Client: The target is a vacuolar protein sorting protein from Entamoeba histolytica: MNDTPHQFIPIIKIISQSQKYQDDDIVKLCENYGKVGRIKALPQQENHYYISFETVEYAHAAFYGLKENKDLIVCRP

The starting nanobody is: QVQLVESGGGSVQAGGSLRLSCAASGNTSSLKAMGWFRQAPGKEREGVAALLTKIGTTYYADSVKGRFTVSLDNAKNTVYLQMNSLKPEDTALYYCAAMDLGGNSLELLQIFADYWGQGTQVTVSA

The predicted pose of the binder on its target:
Amino acid sequence: MNDTPHQFIPIIKIISQSQKYQDDDIVKLCENYGKVGRIKALPQQENHYYISFETVEYAHAAFYGLKENKDLIVCRP
Amino acid sequence: QVQLVESGGGSVQAGGSLRLSCAASGNTSSLKAMGWFRQAPGKEREGVAALLTKIGTTYYADSVKGRFTVSLDNAKNTVYLQMNSLKPEDTALYYCAAMDLGGNSLELLQIFADYWGQGTQVTVSA
């Protein structure tokens, strides 16, 4: 109930636990789930990203899809 | 394009109150979040308060909860920050910020905001 009702946002947080992903790789992984808006790498938190999607549905799909990747931690903001 | 103009800053003694205004103009119908940030000399800019423009949800930094209130006048496209019980530690240049995305935190507004005002100075003397 509280996870869905009235505060959907089209943004997820990704923490990369592998040195093999650059910023562009994160974008490409996210694009498998829908059109990506912006990616923001956090300047003081290495390998931390916020990714916006065109729709909340794309962000939702990416959240659950990318959680399968063991090199990533995927969070809701 | 959106322009943000802050006003209402000034000098006040500790314990006093001030009300800041942030008037938005331009393509304001696209804005989904607006808020207030502040930067004291030698410190990083920090979030103060924000609201979601469509549903009215508000967010506050722990340091200002109970003392500051953010509100929106939709008819004037103006966001206010009512600052009560002011402390010398509240002395800073206060900025208004806005974004076209719905966020759920001051951190997201700071990260994704495309529009920032020039700032209005608040000085609180002991």

How does it sit?

Consultant: Through CDR3, across the target's strands and neighbouring loops. Numbering sequentially along each chain, binder Leu108, Ile111 and Phe112 cover a patch formed by target Ile11, Arg38, Lys40, Leu42, Tyr50, Ser52 and Pro77. Binder Leu101 also meets Ser52. Binder Asn104 hydrogen-bonds to the Pro77 backbone and Glu107 to Tyr50, while Asp114 forms a salt bridge with Arg38. Every structure and outcome here is a computed prediction, plausible but not verified by measurement.

Client: What does N104R do in the first round?

Consultant: It is expected to hurt. Asn104 rests against target Ile9 and bonds to the Pro77 backbone, but with arginine the nanobody has no reliable placement. The long, charged side chain probably cannot reproduce that close polar fit.

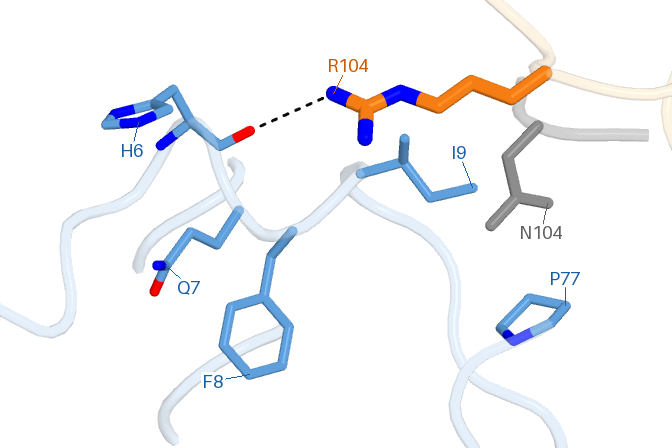
N104R near target His6, Ile9 and Pro77, with the old side chain gray, the new one orange and target residues blue. Only one of the repeated predictions is pictured each time, with dashes for its possible hydrogen bonds; only those that persist from model to model count as bonds in the text.

Client: What about I55L, E107M and F112G together?

Consultant: Predicted binding is weaker, with no dependable pose. Ile55 in CDR2 has no steady contact to lose, but methionine cannot replace Glu107's hydrogen bond to target Tyr50, and glycine removes the ring lying across the strands. Either loss could be responsible.

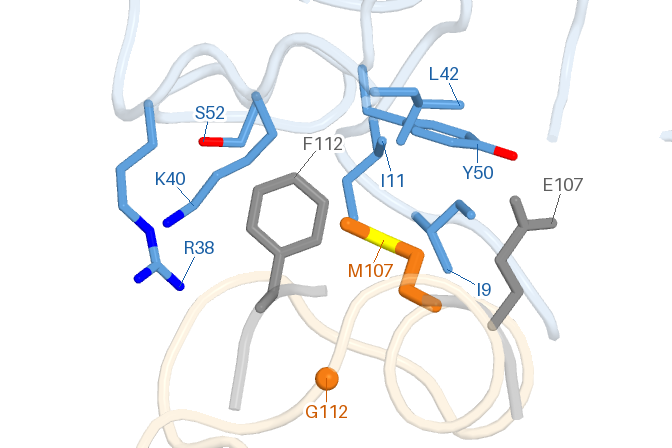
F112G and E107M laid onto the earlier pose, near target Ile11, Arg38 and Tyr50.

Client: And G102D?

Consultant: That swap is expected to help, and it becomes the baseline. Glycine and aspartate both only graze target Ile9, Pro10 and Ile11, so contacts don't explain the gain. Replacing a flexible glycine may steady CDR3.

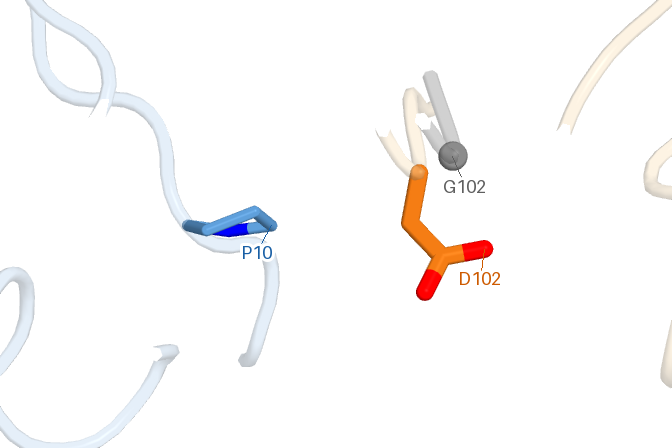
G102D beside target Pro10.

Client: How does L52N fare, in CDR2?

Consultant: It weakens predicted binding, so the baseline stands. Neither residue keeps contact with the target, yet binder Asn104 loses its bond to the target's Pro77 backbone, which suggests an indirect effect on CDR3.

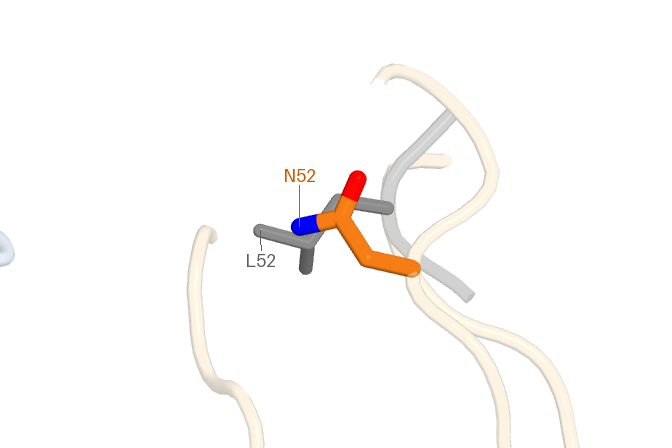
L52N, with no target residue close enough to draw.

Client: Suppose L52N comes with G103F and D114Q.

Consultant: Then predicted binding is stronger, and all three enter the baseline. Binder Asn52 stays off the target, Phe103 brushes target Ile9 as glycine does, and Gln114 leans on target Arg38 in place of the salt bridge. These contacts don't explain the gain. Since L52N alone is unfavorable, the benefit presumably involves one or both of its companions.

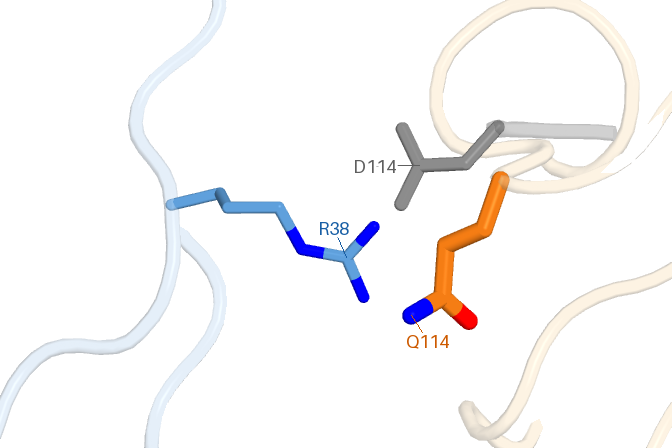
D114Q beside target Arg38.

Client: What happens with D102Y, F103L and L108T?

Consultant: They are expected to hurt badly, and the pose becomes uncertain. In the baseline, Asp102 touches target Ile9, Phe103 skims it, and Leu108 nestles against target Ile11, Tyr50 and Pro77. Smaller, polar threonine seems ill suited to that hydrophobic patch, though its effect isn't isolated.

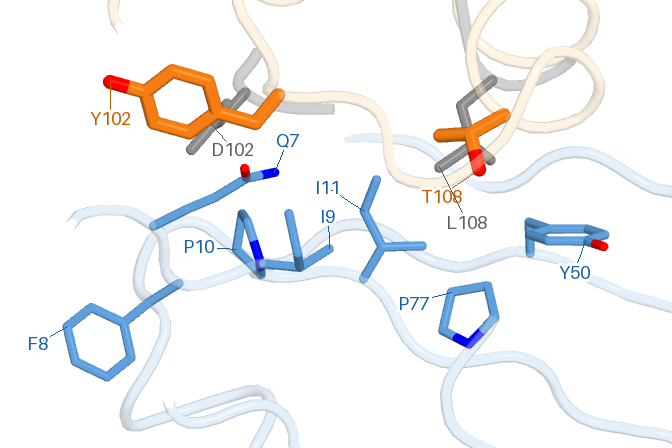
L108T and D102Y near target Ile9, Ile11, Tyr50 and Pro77.

Client: And L101I?

Consultant: Predicted binding is about the same, so leucine stays. Leu101 meets target Pro10, Ile11 and Ser52, whereas isoleucine, branching nearer the backbone, keeps only Ile11. The baseline's salt bridge from binder Asp100 to target Arg38 also goes. The contacts don't show why this costs so little.

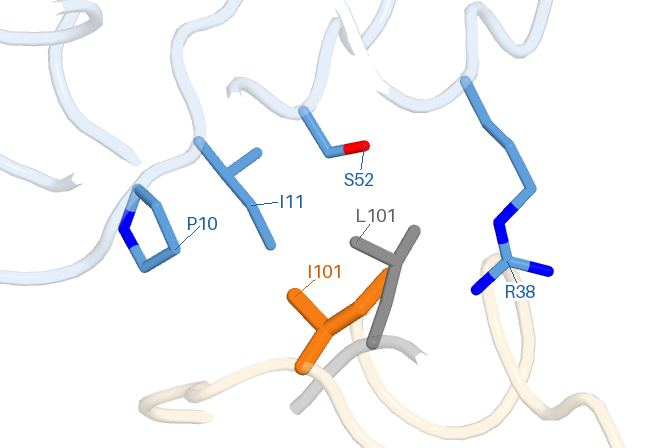
L101I among target Pro10, Ile11, Arg38 and Ser52.

Client: What does a round of L108M, I111A and Q114N give?

Consultant: Much weaker predicted binding. Met108 keeps leucine's partners and adds target Ile9, but Ala111 loses target Lys40 and Leu42, retaining only Tyr50, and the shorter Asn114 scarcely reaches target Arg38. Binder Leu101 also leaves target Ser52. Lost coverage of the strands plausibly outweighs the gains, which include binder Glu44 bonding to target Gln44 and binder Glu107 settling against Tyr50.

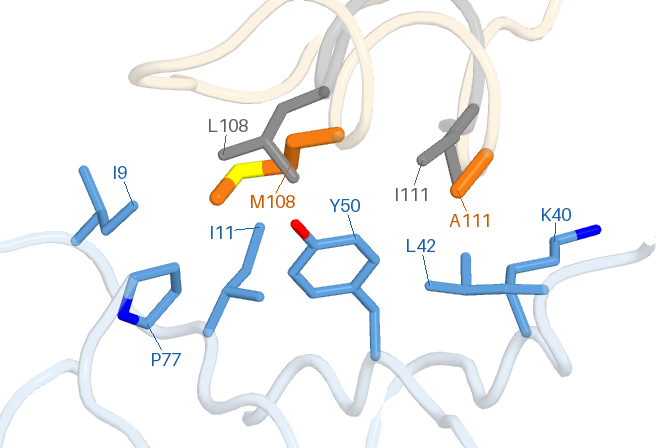
L108M and I111A near target Ile9, Lys40, Leu42 and Tyr50.

Client: How about F103N, L108Y and F112I?

Consultant: This set is expected to hurt greatly, and no trustworthy pose emerges. Phe103 is peripheral, but Leu108 and Phe112 both press on target Ile11 and Tyr50. Enlarging one while removing the other's ring probably spoils their shared fit.

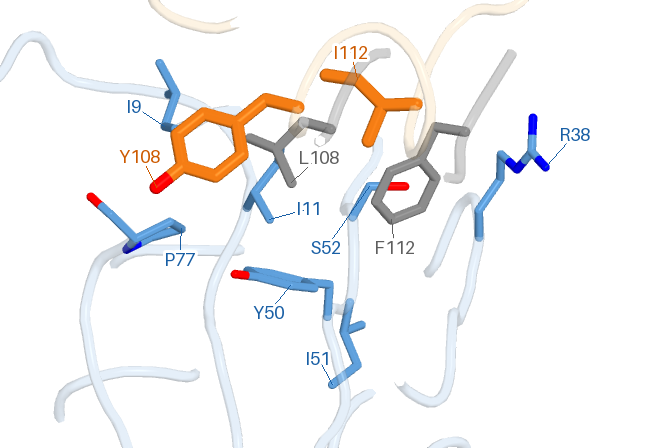
F112I and L108Y near target Ile11, Arg38, Tyr50 and Pro77.

Client: What about F112Y alone?

Consultant: Predicted binding is far weaker. Tyrosine keeps phenylalanine's contacts with target Ile11, Arg38, Lys40, Tyr50 and Ser52, and its backbone bond to Arg38. It even adds hydrogen bonds to the backbones of Arg38, Tyr50 and Ser52, while binder Leu101 loses Ser52. That hardly explains so large a drop. Perhaps burying the hydroxyl, which must shed its water, costs more than the new bonds repay.

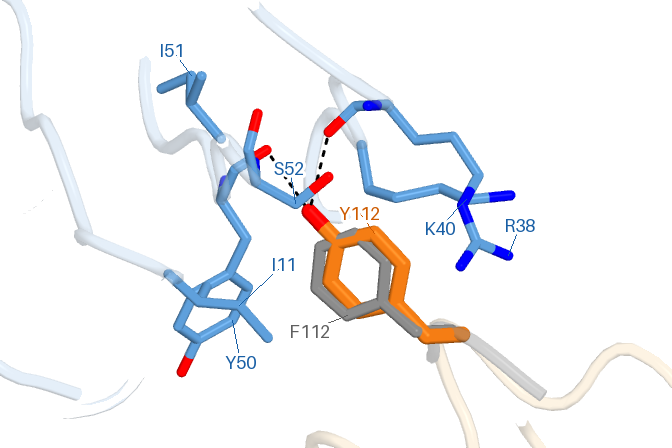
F112Y among target Ile11, Arg38, Lys40, Tyr50 and Ser52.

Client: And N104G, L108V and I111Q?

Consultant: Together they are expected to hurt severely, leaving the placement unresolved. Glycine removes the side chain facing target Ile9 and Pro77, valine shortens the reach toward target Ile11 and Tyr50, and glutamine brings a polar group where isoleucine meets target Leu42. Each could contribute.

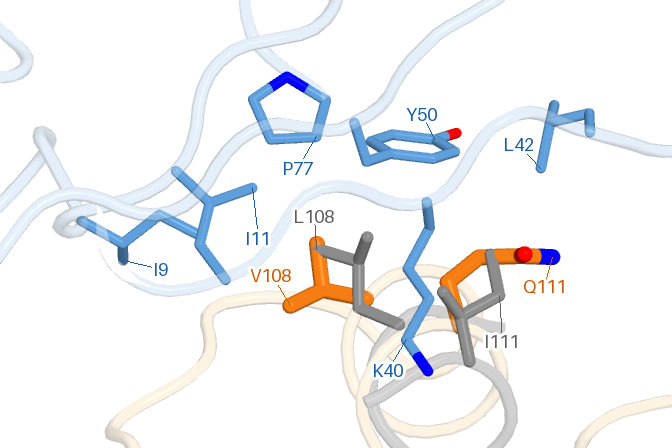
L108V and I111Q near target Ile11, Lys40, Leu42 and Tyr50.

Client: What comes of F103I, L108M and I111T?

Consultant: Predicted binding is again much weaker, without a settled pose. Phe103 has little contact to lose, so I suspect the other two. Flexible methionine may fit less snugly against target Tyr50, and threonine offers target Lys40 and Leu42 less hydrophobic surface than isoleucine.

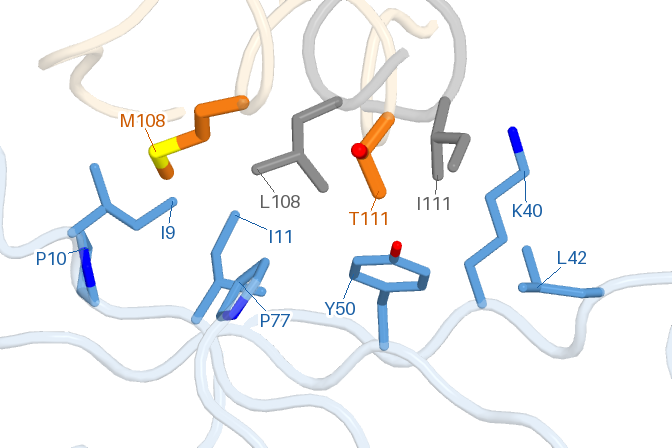
L108M and I111T near target Ile11, Leu42, Tyr50 and Pro77.

Client: How does N104H compare with the baseline?

Consultant: It is expected to hurt. Histidine lies against target Ile9 and Pro77 but lacks asparagine's hydrogen bond to the Pro77 backbone. Filling the space is apparently not enough, and the position of the amide seems to matter.

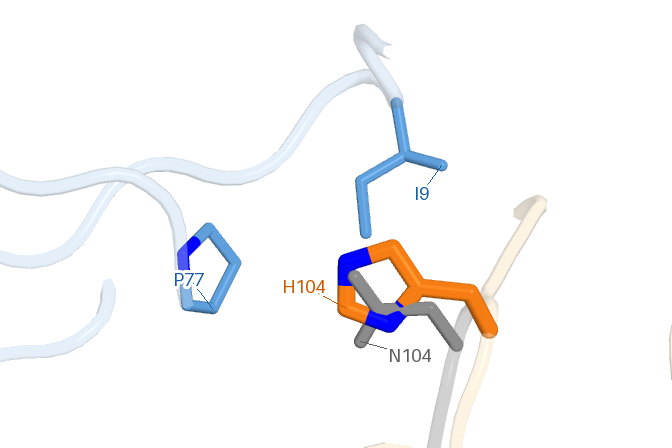
N104H beside target Ile9 and Pro77.

Client: What about A33G, in CDR1?

Consultant: It strengthens predicted binding and joins the baseline. Neither alanine nor glycine holds a target contact, but binder Asn104 gains a hydrogen bond to the backbone of target His6. Removing the methyl group may let CDR3 settle differently.

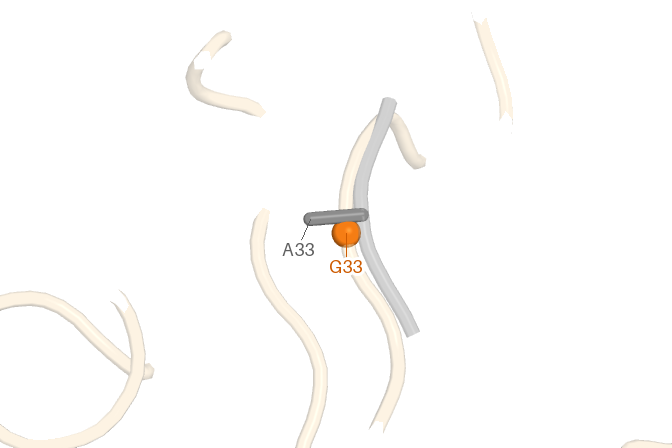
A33G, with no target residue near enough to show.

Client: And a round with L101Y, F103R and N104G?

Consultant: Predicted binding is far weaker, and the complex has no clear arrangement. Tyrosine may crowd Leu101's place against target Pro10, Ile11 and Ser52, arginine adds charge at the rim, and glycine removes the amide facing target His6 and Pro77. This round cannot separate them.

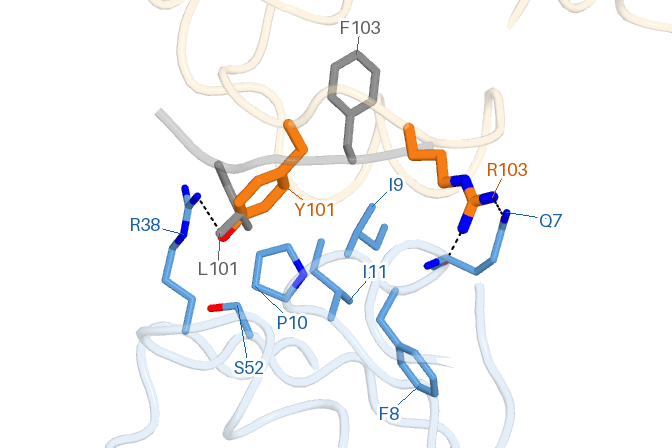
L101Y and F103R near target Ile9, Pro10, Ile11 and Ser52.

Client: What does D102L do?

Consultant: The swap is expected to hurt. In this baseline, Asp102 hydrogen-bonds to target His6 and rests against His6 and Pro10, whereas leucine touches Ile9 and Pro10 without that bond. Binder Asn104 also loses its His6 bond, Glu107 its bond to target Tyr50, and Leu101 its contact with target Ile11. Aspartate may therefore help position the whole loop.

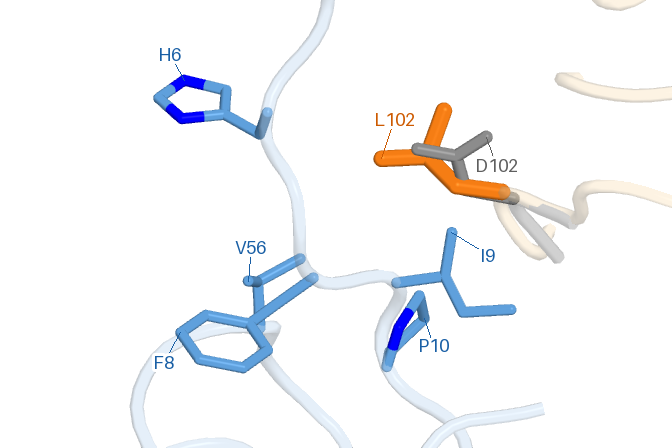
D102L near target His6, Ile9 and Pro10.

Client: And N104G by itself?

Consultant: It leaves predicted binding much weaker. The bonds to the target's His6 and Pro77 backbones vanish, contact with Ile9 becomes faint, and binder Asp102 no longer rests on His6. Asparagine appears to tie the two ends of the target chain to CDR3, and its loss could explain much of the decline in the combinations containing N104G.

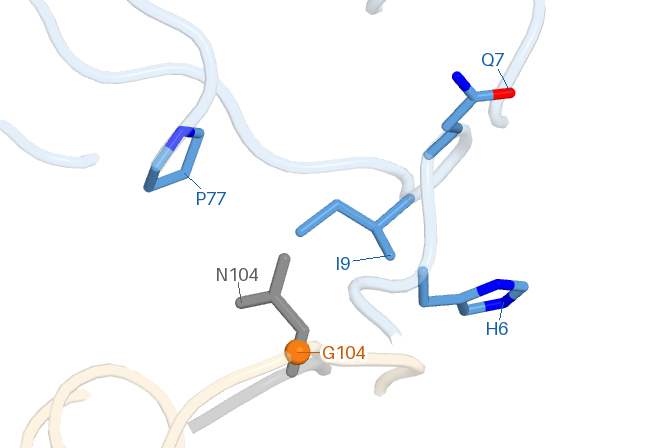
N104G near target His6, Gln7, Ile9 and Pro77.

Client: How do L101F, I111L and F112I fare?

Consultant: They are expected to hurt a great deal, and the nanobody cannot be placed with confidence. The original residues span the target from Pro10 and Ile11 to Lys40 and Leu42. Every replacement is still hydrophobic, so shape probably matters as well as greasiness.

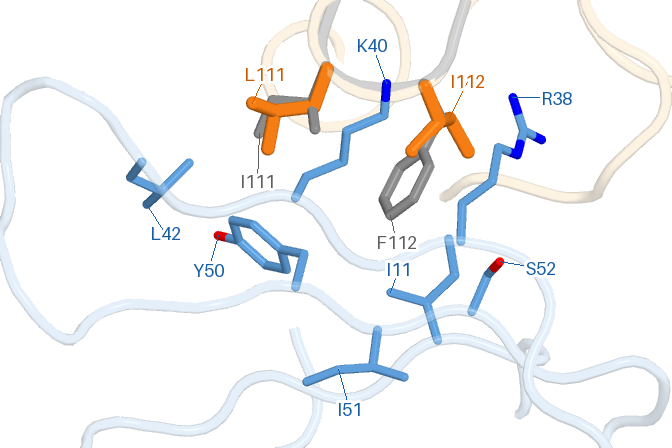
F112I and I111L laid onto the earlier pose, near target Ile11, Lys40, Leu42 and Tyr50.

Client: What about F103Y?

Consultant: Predicted binding is essentially unchanged, and phenylalanine stays. Either ring only skims target His6 and Ile9, so the added hydroxyl seems to have little to gain or disturb.

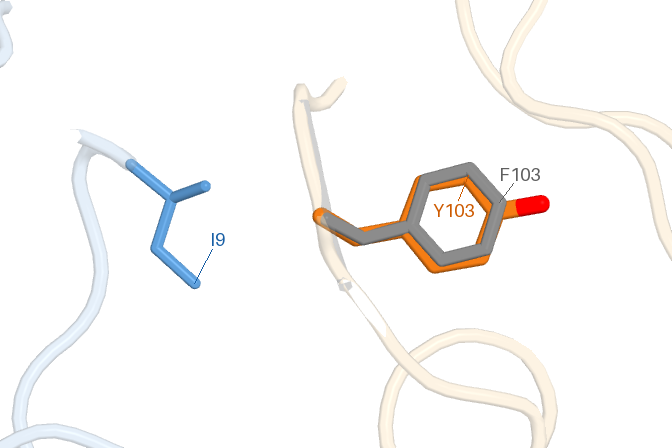
F103Y beside target Ile9.

Client: Which design comes out best overall?

Consultant: The one carrying A33G, L52N, G102D, G103F and D114Q. Its predicted binding is far stronger than the starting design's, and its interface is modelled with confidence. Its sequence is: QVQLVESGGGSVQAGGSLRLSCAASGNTSSLKGMGWFRQAPGKEREGVAALNTKIGTTYYADSVKGRFTVSLDNAKNTVYLQMNSLKPEDTALYYCAAMDLDFNSLELLQIFAQYWGQGTQVTVSA

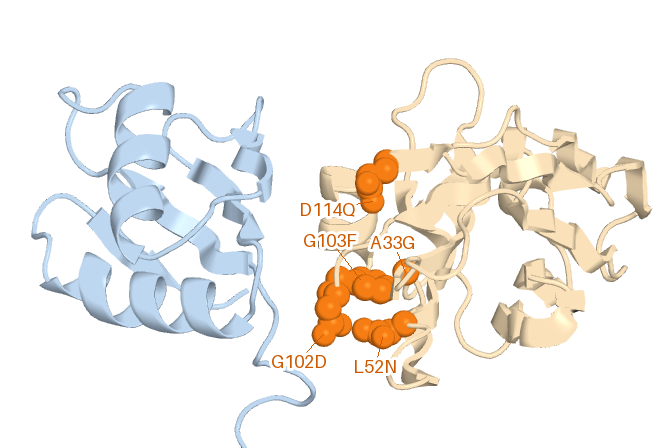
The final complex, with the target pale blue, the binder pale orange and side chains that differ from the start as orange spheres.

Client: So what does this target want from a binder?

Consultant: The predictions favor a closely fitted hydrophobic CDR3 surface: Leu108 against target Ile11, Tyr50 and Pro77, Ile111 reaching target Lys40 and Leu42, and Phe112 across the strands. Beside them, binder position 101 accepts leucine or isoleucine.

Around that core they favor well-placed polar groups: binder Asn104 for the target's His6 and Pro77 backbones, Asp102 for His6, Glu107 for Tyr50, and Asp100 with Gln114 at Arg38. Binder position 103 takes phenylalanine or tyrosine, and Gly33 seems to help indirectly.

They disfavor arginine, histidine or glycine at 104, leucine at 102 and tyrosine at 112, despite that tyrosine's extra hydrogen bonds. Reshaping 108 or 111, or making them polar, also looks costly, though that evidence comes only from combined swaps.